Side-chain swaps in a nanobody against a DUF3718 domain-containing protein

The target is a DUF3718 domain-containing protein from Gammaproteobacteria: MKPLNLCFVILFFSLPIMANEFSQANKLSKTPGFDKIKLTYEKCVLTKGVRFAKVSTLSETIKFAPLACKRELLAIRKFFLHSAFKQAVIIELVDSIRAGVEIDLINTVYKERLKYVK

The starting nanobody, numbered sequentially along its chain: QVQLVESGGGLVQAGGSLRLSCAASGIISPVYAMGWYRQAPGKERELVAGIFWRSGSTYYADSVKGRFTISRDNAKNTVYLQMNSLKPEDTAVYYCAALGLSRSYPDYWGQGTQVTVSS

A model of the two together, with the target as the first chain:
Amino acid sequence: MKPLNLCFVILFFSLPIMANEFSQANKLSKTPGFDKIKLTYEKCVLTKGVRFAKVSTLSETIKFAPLACKRELLAIRKFFLHSAFKQAVIIELVDSIRAGVEIDLINTVYKERLKYVK
Amino acid sequence: QVQLVESGGGLVQAGGSLRLSCAASGIISPVYAMGWYRQAPGKERELVAGIFWRSGSTYYADSVKGRFTISRDNAKNTVYLQMNSLKPEDTAVYYCAALGLSRSYPDYWGQGTQVTVSS
Repeated sequence: MKPLNLCFVILFFSLPIMANEFSQANKLSKTPGFDKIKLTYEKCVLTKGVRFAKVSTLSETIKFAPLACKRELLAIRKFFLHSAFKQAVIIELVDSIRAGVEIDLINTVYKERLKYVK
Repeated sequence: QVQLVESGGGLVQAGGSLRLSCAASGIISPVYAMGWYRQAPGKERELVAGIFWRSGSTYYADSVKGRFTISRDNAKNTVYLQMNSLKPEDTAVYYCAALGLSRSYPDYWGQGTQVTVSS
């Protein structure tokens, strides 16, 4: 067992492949590759949020800014598909990210609107 | 920010049972899962059981399958760990965790509760 000096990945395989979906999701959330894809989606939504807030209601901005970033969200979903998660788990992970970004969007839009109150 | 409050630890004889509780407060919608980890002296923290928050799918470490049951109460934002047929090797500090996927909503940890199983 300790002769994991066998390092082919199979080197790698023994560790990352053995991960159950619960452990795999947690480990995945800490990788630089995932960080980049997640950040791209977050920046898209927040940028659209600031722009839409100038010409739309709060409700419209929060509804439509994420919709303008569907391609970026799809990239996140595709990343999980390549990681062999069950579909129910992929939905859960994607929904978790959307929920967090939606909260950040609301805060960003309110902050933008407050600039024009006084 | 999420705050976790654990309860239910203690001392129990081998073969006995305990029920741990973890109440979460704050905005939990960005959390994708909650779970229980444990750490015995001189060992690394290990995942014991987990539950995906929305789907309810569960995971158990091989060492606890059939003996431990994780469950949730969404109305109270609370997760439970029912521990049956306890063994001395289950002795550890048990930590509740709420797991996130974003920098704004990372992993959150409780302070831990001691579980001691005497032979």

All structures and binding outcomes below are computed predictions, not measurements.

Step 1. F52->R and R54->Y alter CDR2, where F52 lies against target E21, F22, V89 and E92, and R54 forms a salt bridge with E92. The variant's affinity is estimated to be lower than that of the baseline, initially the starting nanobody. R52 pairs with target E21 and E92 but loses V89, while Y54 leaves E92 for S96. The new salt bridges apparently fail to repay what is lost.

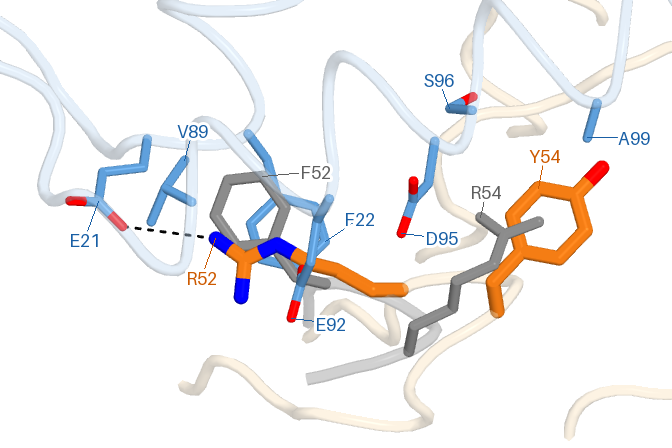
F52->R and R54->Y near target E21, F22, V89, E92 and S96, with old side chains gray, new ones orange and target residues blue. Dashes in these pictures mark polar contacts in a single prediction; the text counts only contacts that most of the models share.

Step 2. Y32->S in CDR1 accompanies G50->D in CDR2. Y32 contacts target A25 and L93 and hydrogen-bonds to the N26 backbone; G50 grazes target F22. The swaps yield a binder predicted to grip far less firmly than the baseline. No reliable pose emerges. Removing a ring and placing a charge beside a hydrophobic residue could both contribute.

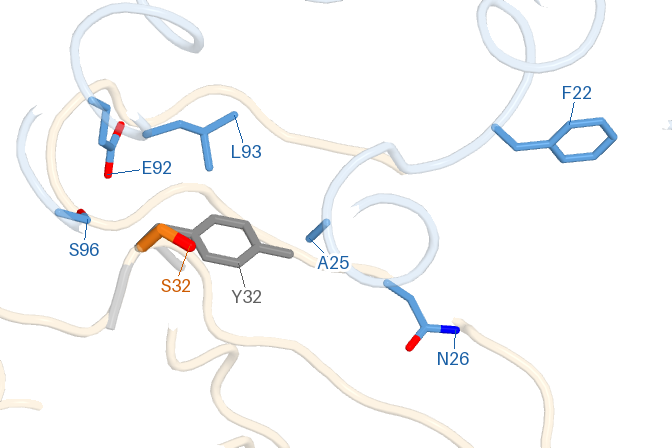
Y32->S with target F22, A25, N26 and L93.

Step 3. A33->G removes a CDR1 methyl group that rests on target F22. Against the baseline, the variant wins on predicted affinity, and the swap is carried forward. G33 hardly reaches F22, but neighbouring Y32 gains contact with target F22 and N26 and a hydrogen bond to the F22 backbone. The extra room or flexibility may let the tyrosine settle closer.

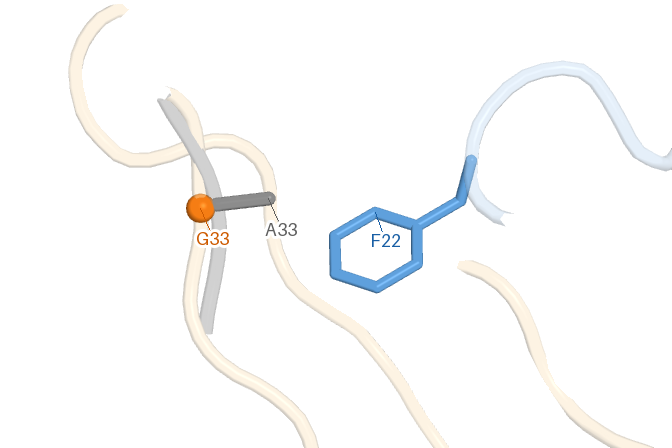
A33->G beside target F22.

Step 4. S29->T changes a CDR1 residue that skims target S96, A99 and I103, and Y59->M changes a CDR2 residue lying against target N20. One would expect the variant to bind about as tightly as the baseline, which stays. T29 remains peripheral. M59 adds target E21 and F22, but binder F52, R54 and L101 lose some packing, perhaps cancelling the gain.

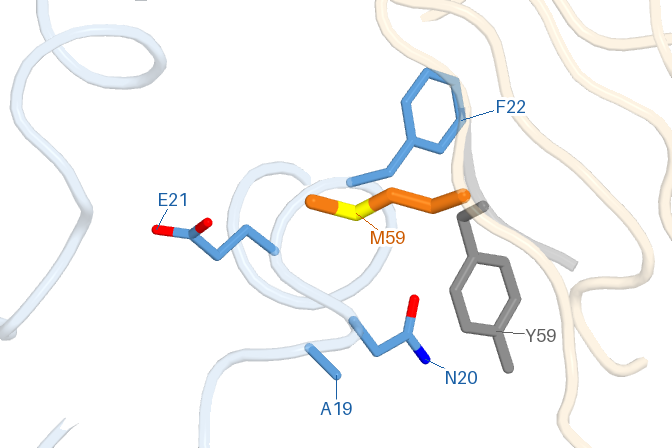
Y59->M with target N20, E21 and F22.

Step 5. P30->N replaces a CDR1 proline that sits against target G100 and I103. Here the swap lowers predicted binding relative to the baseline. N30 only brushes target S96, and binder Y105 loses contact with target G100. A polar amide probably suits this largely nonpolar stretch of helix poorly.

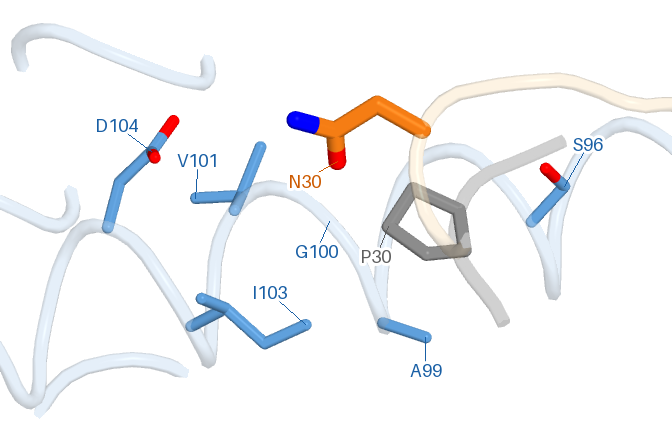
P30->N with target S96, G100 and I103.

Step 6. Y32->L is paired with R103->Y in CDR3. Y32 contacts target F22, A25, N26 and L93, with hydrogen bonds to the target backbone; R103 just reaches target L39. Given these swaps, predicted binding drops far below the baseline. The pose shifts: L32 meets target E92 and L93, Y103 lodges among target L28, F34, K38 and I97, and binder L101 loses target S29 and L93. The new contacts seem to come at the expense of a better arrangement.

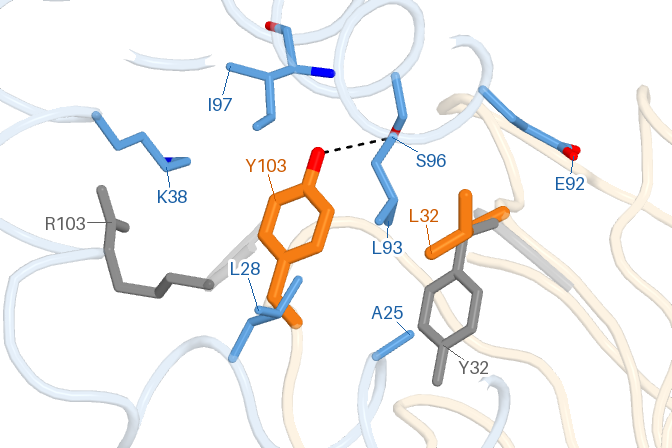
R103->Y and Y32->L with target L28, K38, E92, L93 and I97, the old binder superposed on the new pose.

Step 7. S29->R and I51->V change residues at the margin, S29 near target S96, A99 and I103, and I51 near target F22. The variant's affinity is estimated to be lower than the baseline's. V51 remains marginal, whereas R29 approaches target R98, and binder Y32 loses its bond to the F22 backbone. Repulsion between the arginines is a plausible cause, though the swaps are not separated.

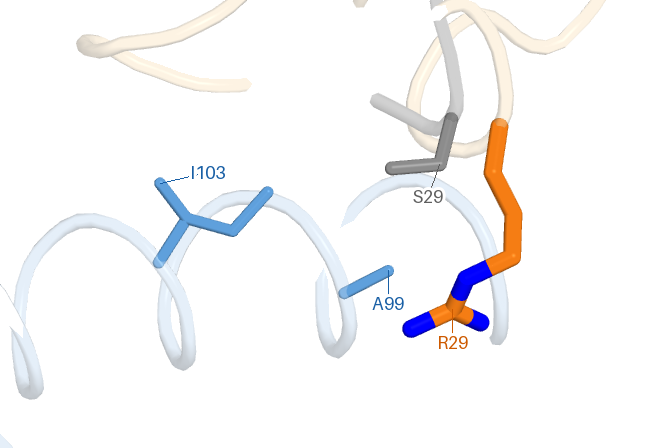
S29->R near target A99 and I103.

Step 8. F52->S removes the ring that spans target E21, F22, V89 and E92. This yields a binder predicted to grip far less firmly than the baseline. The model cannot place it with confidence. Serine is probably too small and polar to cover F22 and V89.

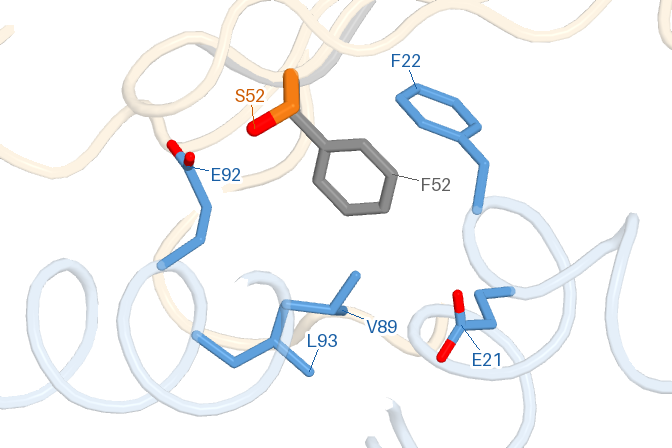
F52->S with target E21, F22, V89 and E92, the variant superposed on the earlier pose.

Step 9. P30->I changes the proline against target G100 and I103, and L99->H changes a CDR3 leucine against target F22. The variant wins on predicted affinity and becomes the baseline. I30 contacts target A99 and bonds through its backbone to S96, while H99 keeps F22. Binder R54 gains a salt bridge with target D95 and L101 a backbone bond to S96, although Y32 loses its bonds to the F22 and N26 backbones. A closer fit along the target's 95–100 stretch may explain the gain, which belongs to the pair.

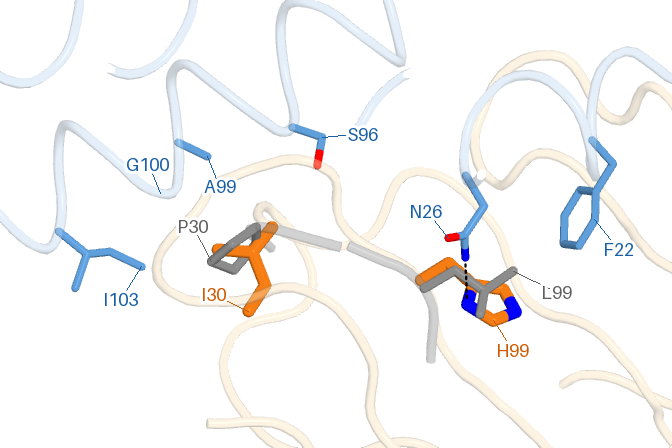
P30->I and L99->H with target F22, S96, A99, G100 and I103.

Step 10. F52->M again replaces the ring against target E21, F22, V89 and E92. One would expect the variant to bind about as tightly as the baseline, which is retained. M52 keeps F22 and E92, and binder Y32 regains its bond to the N26 backbone. Taken with the serine and arginine variants, this suggests that hydrophobic bulk matters more here than aromaticity.

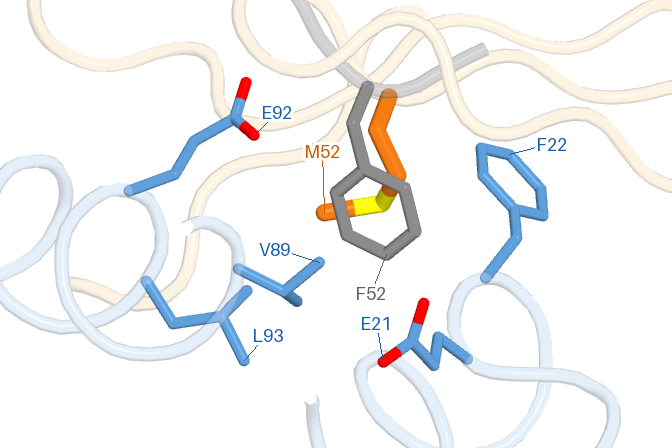
F52->M with target E21, F22, V89 and E92.

Step 11. H99->D and G100->D alter CDR3, where H99 rests on target F22 and binder G100 grazes target S96. Here the swaps lower predicted binding far below the baseline. No dependable pose is found. Adjacent carboxylates are probably costly to bury near F22 and the acidic face bearing target E92 and D95, and losing glycine may strain the loop.

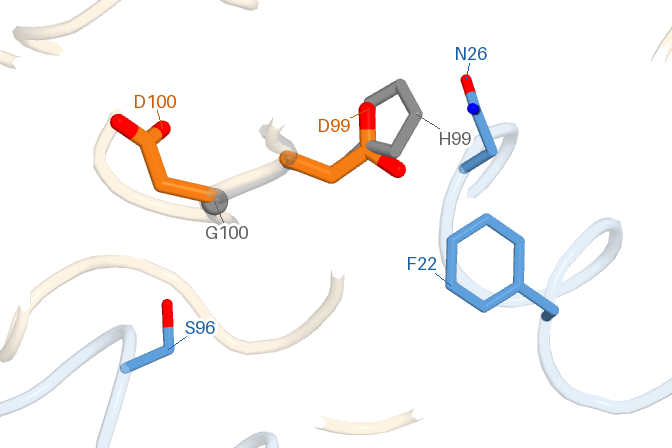
H99->D and G100->D with target F22, N26 and S96.

Step 12. W53->R changes a CDR2 residue whose backbone bonds to target E92, and P106->T changes a CDR3 residue with no persistent contact. Given these swaps, predicted binding rises, and both enter the baseline. R53 keeps the backbone bond, T106 makes no stable contact, and binder Y32 recovers its F22 contact and its bonds to the F22 and N26 backbones. Direct contacts at the swapped sites do not explain the gain; added positive charge near E92 or altered loop shape might.

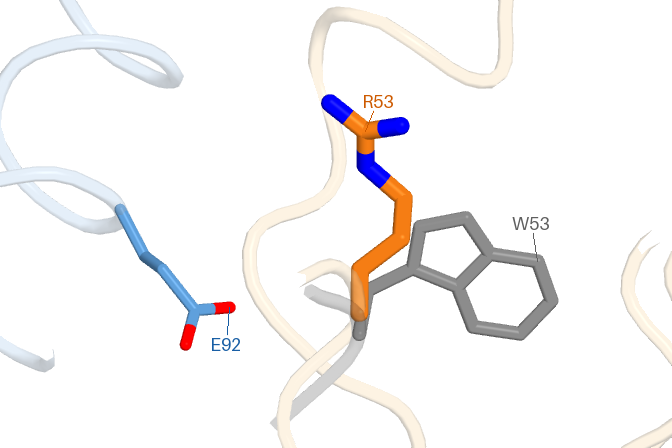
W53->R beside target E92.

Step 13. R54->K and Y105->T are made together. R54 contacts target E92 and pairs with D95; Y105, in CDR3, covers target G100, I103 and D104 and hydrogen-bonds to D104. The variant's affinity is estimated to be lower than the baseline's. K54 preserves the arginine's interactions, but T105 has no lasting contact and binder Y32 loses F22. The missing tyrosine is the likelier cause.

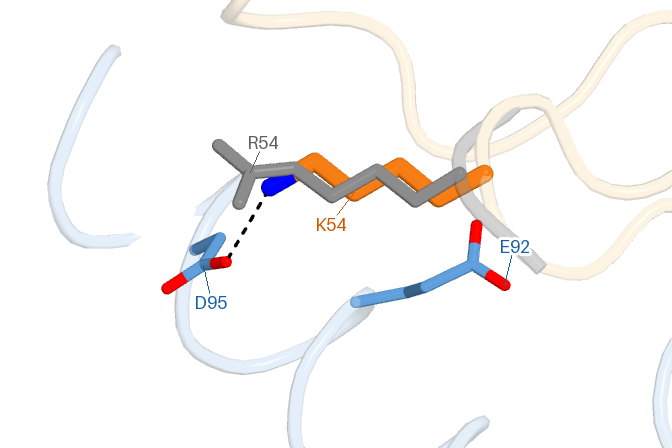
R54->K with target E92 and D95.

Step 14. S102->G and D107->T alter CDR3, where S102 touches target I97 and G100, and D107 bonds to target N26 and pairs with K30. The swaps yield a binder predicted to grip about as firmly as the baseline, and are not kept. G102 bonds through its backbone to target K38, while T107 disengages. New hydrogen bonds from binder Y32 and Y37 to target N26 may compensate.

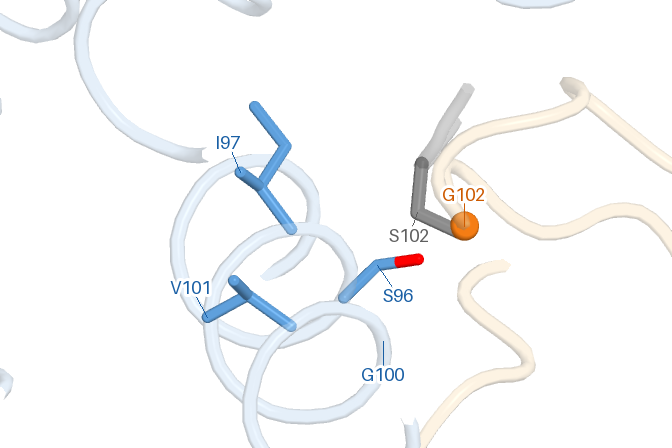
S102->G with target S96, I97, G100 and V101.

Step 15. Y59->F removes a hydroxyl from the residue against target N20, and S102->T adds a methyl beside target I97 and G100. Against the baseline, the variant loses on predicted affinity. F59 keeps N20, but T102 loses I97, and binder L101, R103 and S104 lose contacts with target F80, K38 and D104, respectively. The branched threonine may unsettle the tip of CDR3.

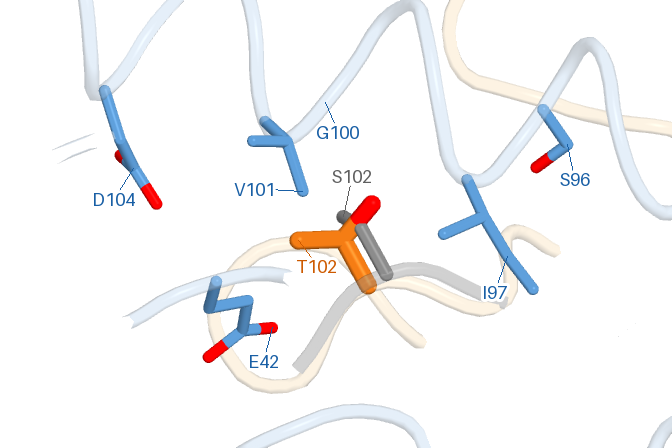
S102->T with target I97, G100, V101 and D104.

Step 16. Y32->W is combined with G50->D. Y32 contacts target F22, A25 and L93 and bonds to the F22 and N26 backbones; G50 lies just within reach of F22. One would expect the variant to bind more weakly than the baseline. W32 covers a broad surface without those hydrogen bonds, and D50 meets F22 as binder L47 loses it. Either change could be responsible, but the surviving pose suggests that D50 alone does not explain step 2.

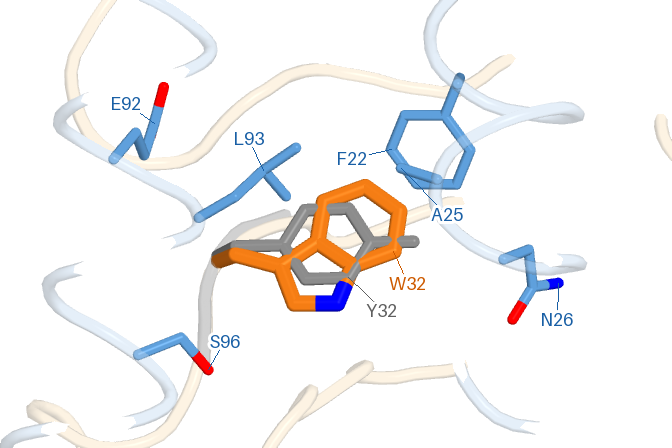
Y32->W with target F22, A25, N26, L93 and S96.

Step 17. Y105->K replaces the tyrosine covering target G100, I103 and D104. Here the swap lowers predicted binding relative to the baseline. K105 finds no stable partner despite the nearby D104, and binder Y32 and L101 lose target F22 and F80, respectively. As with threonine, the site appears to miss the flat ring and its hydroxyl.

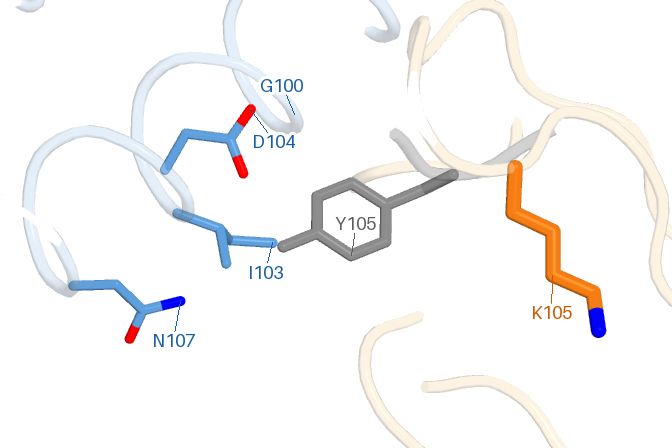
Y105->K with target G100, I103, D104 and N107.

The best design is that of step 12, carrying P30->I, A33->G, W53->R, L99->H and P106->T. It has a confidently modelled interface and is predicted to bind far better than the starting nanobody.

Its sequence is: QVQLVESGGGLVQAGGSLRLSCAASGIISIVYGMGWYRQAPGKERELVAGIFRRSGSTYYADSVKGRFTISRDNAKNTVYLQMNSLKPEDTAVYYCAAHGLSRSYTDYWGQGTQVTVSS

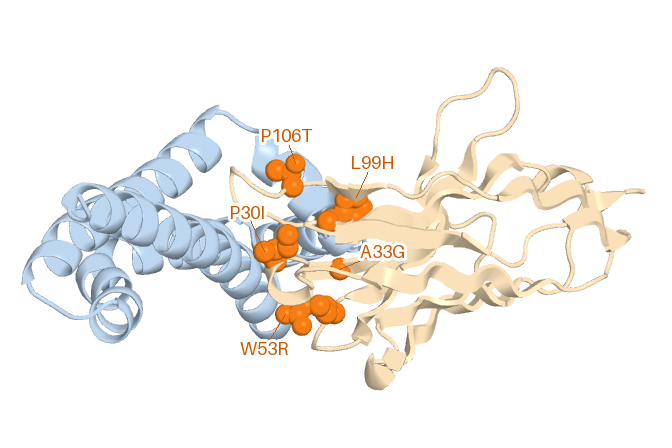
The final complex, with the target pale blue, the binder pale orange and side chains that differ from the start as orange spheres.

The predictions favor a binder that surrounds target F22 with uncharged side chains: tyrosine at 32 to bond with the helix backbone, phenylalanine or methionine at 52, and L47 and H99 alongside, with glycine at 33 leaving room. Target E92 and D95 are served by hydrogen bonds from binder 53–55 and a positive residue at 54. Farther along that helix, the predictions favor a nonpolar residue at binder 30 and tyrosine at 105. Binder L101 against target F80, L93 and I97, and R103 paired with target D35 and E42, complete the modelled interface, though neither is tested alone.

The predictions disfavor serine at binder 52, asparagine at 30 and lysine at 105. On the weaker evidence of paired swaps, they also argue against replacing Y32, placing aspartate at binder 50, 99 or 100, branching at 102, and putting arginine at 29 near target R98.